# Designing a minibinder for a beta/gamma crystallin domain protein

The target is a beta/gamma crystallin 'Greek key' domain-containing protein from Hyphomicrobiales.

Target sequence: MIFMTNRRLFQAFLLAASALALSGSAQAQMLTGPEIKELFSGNTVAGIYVAGNFFSEFHSSDGRALGDNGYTLNVDACWNTDGDKACYHYGQPKDRRTYCFTVEKNGDSYSLRTSDTGRLNAVASIEKGNPRNHTDGGKRWSCDDLMSRRGAVPHMARLK

Starting binder: MDESALEHILLAKARHIDAARELPDRIEAFFAAHPGRIDPDALRAFVREERERLRDLFEGEGFSDEERRFYLLFVIVAYMRENGIIEREE

Here is the predicted structure of the unmutated complex.
């Protein structure tokens, strides 16, 4: 009789039940825009692209992303949220290139997927503050126009 | 290797980002110490030693044998292709 008489059978039953219970809890969790902002703002997002390049970027509350984007040091990078996406903007204000990602929590790490294709682009962890001492190298740029656009008055402009 | 195994490898690298950043440097040091034609036995020994060094990380992540192998292999093959040690895919 399996459930009363043998310690090995009892242990095997408990392990099987435990495995079933744990498998259901492994689902990824999608972050909302406010959750992304709370998680990223004032912290460092450090990770690896699918292509194998490492990146590390301090996400300043002034909208700048300081550090290494995995290809070059940032000289004009801005970040914000747009809906439930993290968005990164490169170039001069009048002609920025924008890349947006959904953010999925998986344990203590995060998967970033391109918002237009859903393809995995990168994975990252969050480091509190700026422990890698990322700077602008004395070449400050502004993201104020992006901060104002996502602010409190955007719907009147969008309507006409 | 399927997409979930690749994602698991990458998530583990993000969780242990400093350990992951060390791998390219360790691989570069290995090839610098073995100039010229690659000795397959030396490369196999290097891979075996790195798997042992990373054993606790792999066990903590619950890696399969495939995931443990590809954790290292992606970086080694990328280095070899970038440095002309093996042919690039055309």

All structures and effects here come from computation, not experiment.

## 1. L11S and A20L

Binder L11, in helix 1, rests against target N106, S109 and V123, while binder A20, in helix 2, meets target F54. What happens when L11 shrinks and A20 grows?

Prediction: The effect is strongly negative, with no reliable binding mode. Serine may be too short, or leucine may crowd F54. The starting design remains the running best.

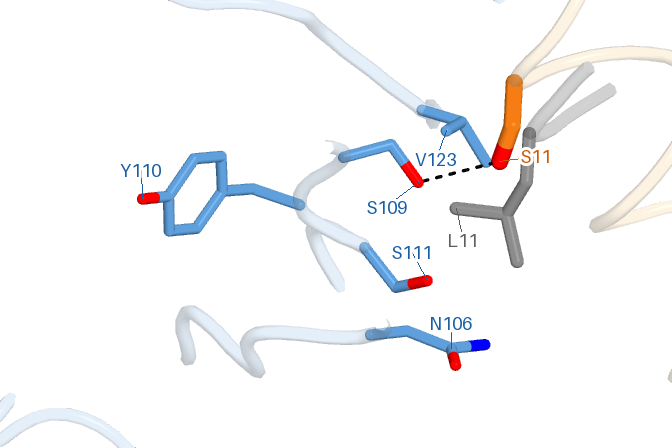
L11S near target N106, S109 and V123, with the old side chain gray, the new one orange and target residues blue. Throughout, dashed lines are the polar contacts of just the one model drawn; the text goes by what most predictions agree on, which may be fewer bonds.

## 2. L10F, L11R and I17N

Beside binder L11, L10 nestles against target I48, V50 and V123. In helix 2, I17 covers target G47 and F54. How do an aromatic ring, a charge and an amide fare?

Prediction: They greatly destabilize the complex, leaving its arrangement uncertain. Asparagine plausibly suits the nonpolar patch poorly, though any of the three could be responsible.

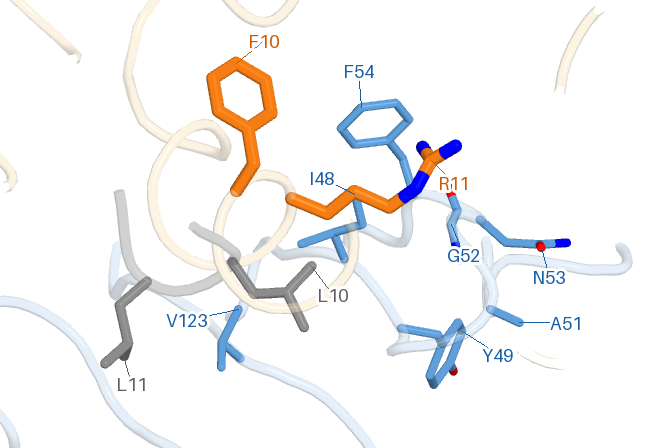
L10F and L11R, overlaid on the earlier pose, near target I48, F54 and V123.

## 3. E7Q, A14E and R15S

In helix 1, E7 forms a salt bridge with target R113, A14 lies against target V123 and A124, and R15 hydrogen-bonds to the backbone of target N106. What does redistributing charge do?

Prediction: Binding is severely impaired, and no dependable complex emerges. Likely costs include neutralizing E7 and forcing glutamate into alanine's small space.

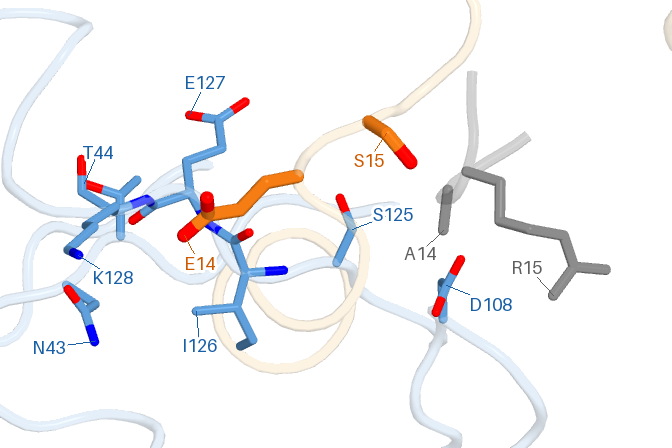
A14E and R15S, overlaid on the earlier pose, near target D108, S125 and E127.

## 4. L6A, R15M and I17V

Binder L6, in helix 1, has no lasting target contact, whereas R15 bonds to target N106 and I17 touches target G47 and F54. What follows from three smaller, nonpolar side chains?

Prediction: This variant falls far below the running best, its placement unresolved. Methionine cannot donate arginine's hydrogen bond, and valine may cover F54 less well.

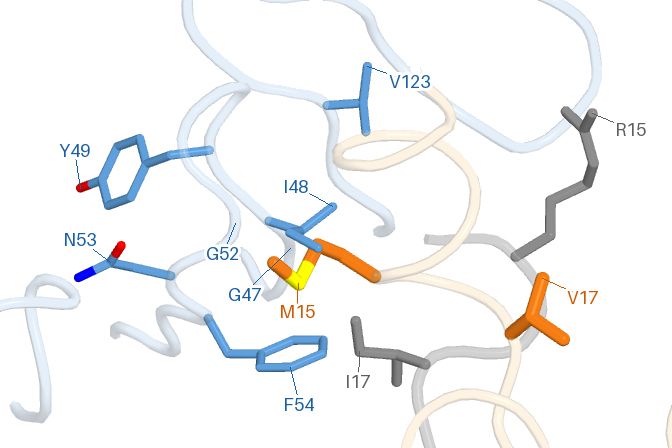
R15M and I17V, overlaid on the earlier pose, near target G47, F54 and V123.

## 5. E7W and L10I

Binder E7 engages target S111, R113 and L120, and binder L10 sits on target I48, V50 and V123. How do tryptophan and isoleucine compare?

Prediction: The complex is sharply destabilized and has no convincing geometry. Tryptophan cannot keep the salt bridge, and isoleucine's branch near the backbone may fit poorly.

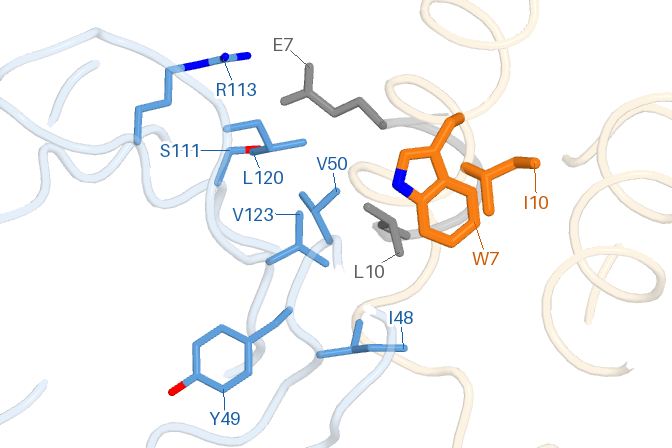
E7W and L10I, overlaid on the earlier pose, near target I48, V50 and R113.

## 6. L11A and R15Q

Binder L11 and R15, a helical turn apart, both reach target N106. What if both are shortened?

Prediction: The effect is large and negative, with no clear docking position. Alanine probably gives up packing, and glutamine may not reach the target backbone.

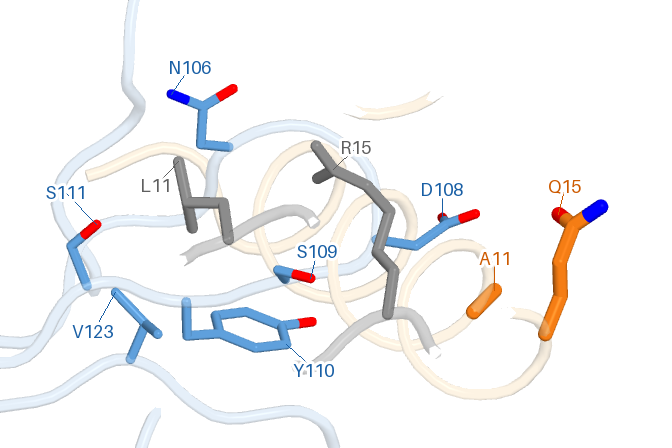
L11A and R15Q, overlaid on the earlier pose, near target N106, S109 and V123.

## 7. L10F and R21L

Binder L10 occupies the hydrophobic patch around target I48. In helix 2, R21 leans on target F54, close to the target's positive R132. What comes of enlarging one and neutralizing the other?

Prediction: Binding is greatly impaired, and the binder finds no definite seat. Phenylalanine, also present in variant 2, may be too bulky, but neither variant isolates it.

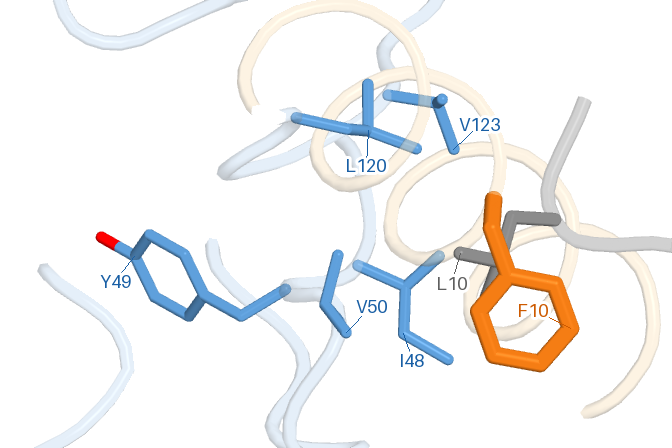
L10F, overlaid on the earlier pose, near target I48, V50 and V123.

## 8. D18Q and R21W

In helix 2, D18 forms a salt bridge with target R132, while binder R21 contacts target F54. What happens without either charge?

Prediction: The complex is heavily destabilized, with no trustworthy structure. The missing salt bridge or tryptophan's bulk could explain this.

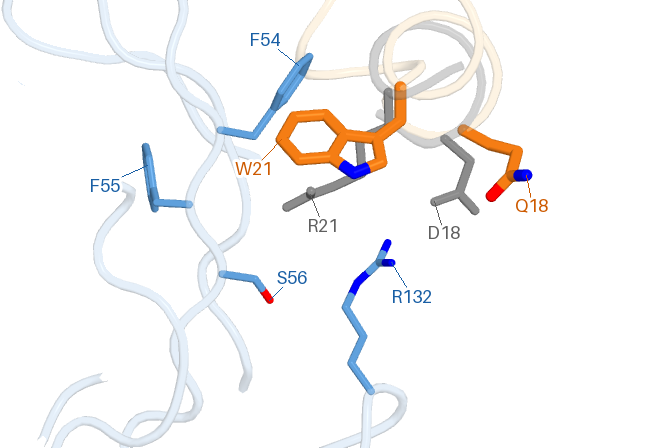
D18Q and R21W, overlaid on the earlier pose, near target F54 and R132.

## 9. L6M, E7D and I17M

Binder L6 has no regular partner, E7 pairs with target R113, and I17 meets target G47 and F54. Do conservative substitutions matter?

Prediction: Their effect is strongly negative, leaving the binding mode in doubt. Aspartate's shorter reach or methionine's different shape may matter despite the similar chemistry.

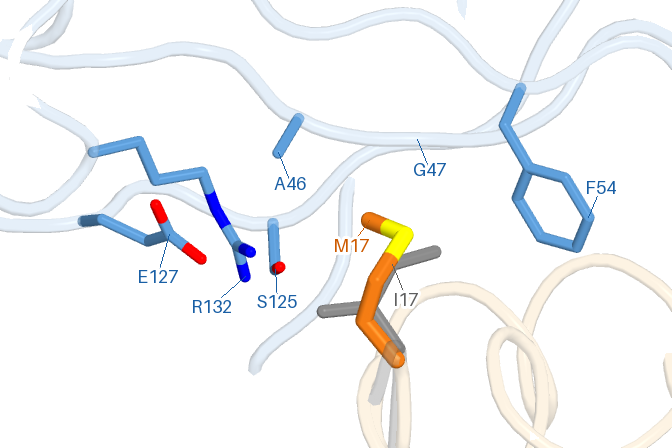
I17M, overlaid on the earlier pose, near target G47 and F54.

## 10. K13E and P24D

Binder K13, in helix 1, grazes target I48, and P24, in helix 2, brushes target F54. What do acids do at these margins?

Prediction: Binding is impaired, less severely, though placement is again unreliable. Carboxylates may be unwelcome beside these nonpolar residues.

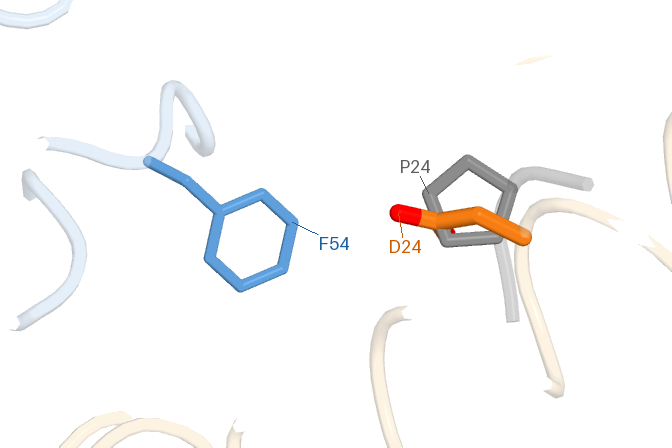
P24D, overlaid on the earlier pose, near target F54.

## 11. D25A, R81I and E82N

Binder D25, in helix 2, and R81 and E82, in helix 4, make no persistent target contact. What does removing their charges do?

Prediction: The effect is positive, and all three substitutions enter the running best. None of the new residues engages the target steadily, so their contacts do not explain the gain.

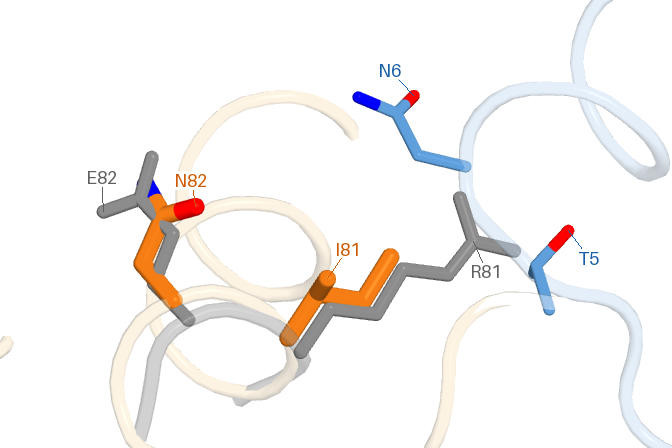
R81I and E82N near target T5 and N6, with the old binder overlaid on the new pose.

## 12. E3S and R21M

Binder E3, in helix 1, lacks a steady partner. In the running best, R21 touches target F54 and hydrogen-bonds to the backbone of target F55. How do neutral replacements fare?

Prediction: They greatly destabilize the complex, leaving no credible arrangement. Like leucine and tryptophan earlier, methionine lacks arginine's guanidinium group, whose hydrogen bonding may outweigh repulsion from target R132.

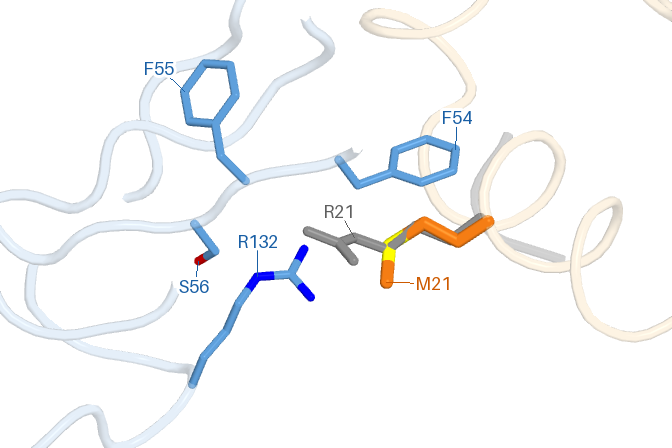
R21M near target F54, F55 and R132.

## 13. D2E, I17A and V77L

Binder D2, in a loop, and V77, in helix 4, have no consistent target contacts, while I17 lies over target G47 and F54. What is the combined effect?

Prediction: Binding suffers badly, and the binder's position is uncertain. Every variant replacing I17 has fared poorly, suggesting that its shape matters, although each carries other substitutions.

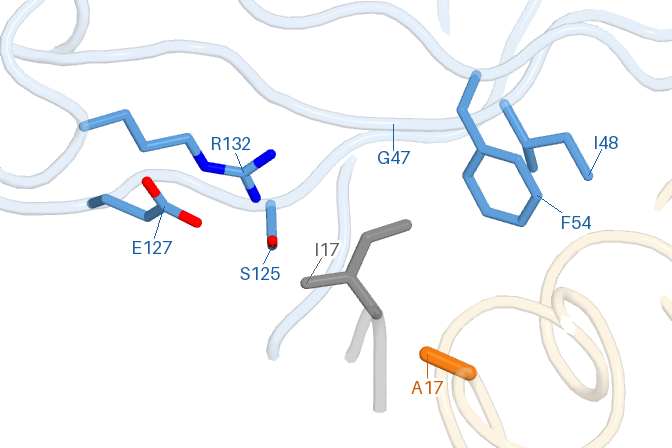
I17A near target G47 and F54.

## 14. L11Q and R69E

Binder L11 contacts target N106, S109, Y110 and V123, with a backbone hydrogen bond to S109. Binder R69, in helix 4, has no stable target partner. What do an amide and a charge reversal bring?

Prediction: Binding improves greatly, and both substitutions join the running best. The binder shifts, and Q11 retains only the packing against S109 and V123, while binder R15 loses a hydrogen bond to S109. Glutamine may suit this partly polar site in a way that the shorter serine and alanine or charged arginine do not. Still, the contacts do not explain the gain, and R69E may contribute.

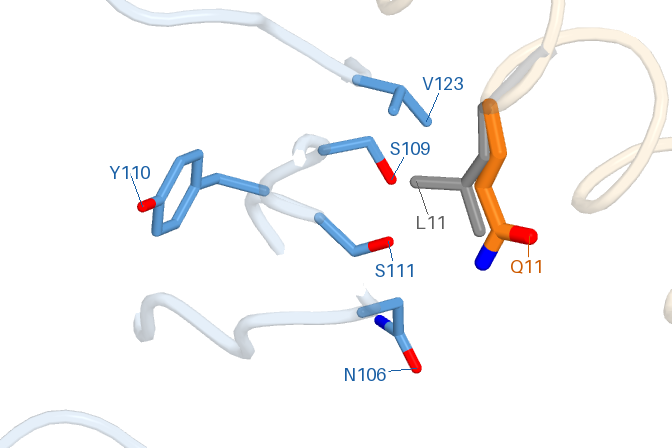
L11Q near target N106, S109, Y110 and V123.

## 15. H8K, R37P and R51D

Binder H8 in helix 1, R37 in a loop and R51 in helix 3 all lack sustained target contacts. What does replacing them do?

Prediction: The effect is strongly negative. The binder moves, and K8 skims target L20 and S23. Binder E3 gains packing and a backbone hydrogen bond at target L120, and binder L6 meets target V50. These added contacts do not explain the loss; proline or the charge reversal may strain the binder's fold.

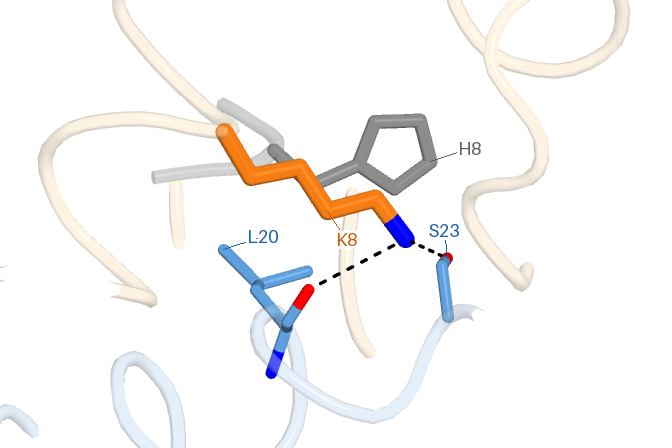
H8K near target L20 and S23, with the old binder overlaid on the new pose.

## 16. P24E, V77F and A78S

Binder P24 lightly touches target F54, while V77 and A78, in helix 4, have no firm target contact. How does this variant compare?

Prediction: The complex is destabilized, and the running best stands. E24 now presses against F54, but the binder shifts and its R21 loses the hydrogen bond to target F55. As in variant 10, an acid at position 24 may be unfavorable, though the helix 4 substitutions could also matter.

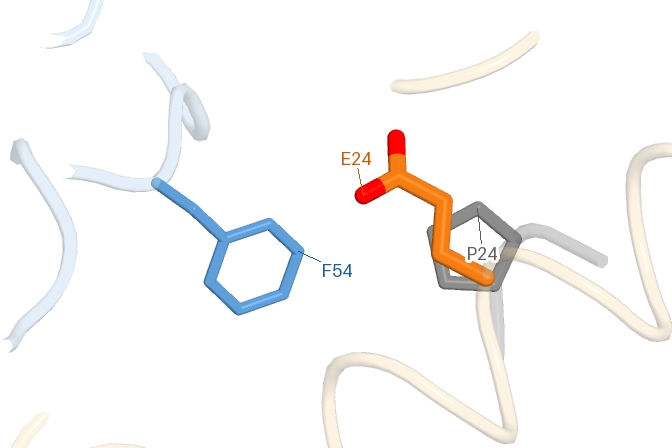
P24E near target F54.

## What this target wants from a binder

The overall best is variant 14, carrying L11Q, D25A, R69E, R81I and E82N. It has a confidently modelled interface and is predicted to bind far better than the starting design.

Final binder: MDESALEHILQAKARHIDAARELPARIEAFFAAHPGRIDPDALRAFVREERERLRDLFEGEGFSDEEREFYLLFVIVAYMINNGIIEREE

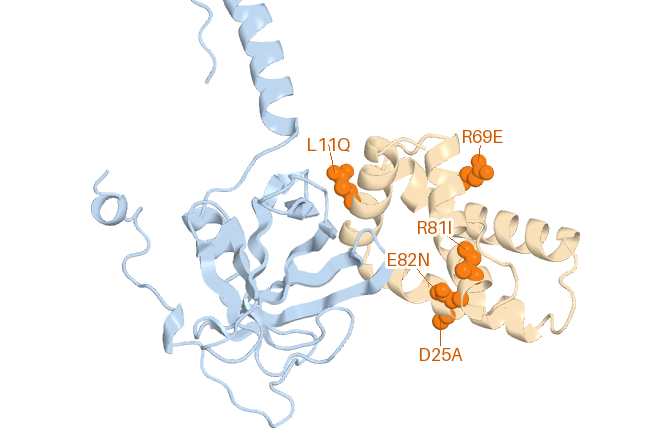
The final complex, with the target pale blue, the binder pale orange and side chains that differ from the start as orange spheres.

The predictions favor a nonpolar core on binder helices 1 and 2: L10 against target I48, V50 and V123, small A14 against target V123 and A124, and I17 and small A20 against target F54.

Around it, they favor acidic binder E7 and D18 facing target R113 and R132, and long hydrogen-bond donors, binder R15 and R21, reaching the target backbone at N106 and F55. Glutamine is favored at binder position 11, at least alongside R69E.

They argue against resizing the core residues, removing those polar anchors or placing acids beside target I48 and F54. Substitutions away from the interface accompany both gains and losses. Because every variant combines substitutions, each single-position preference remains an inference.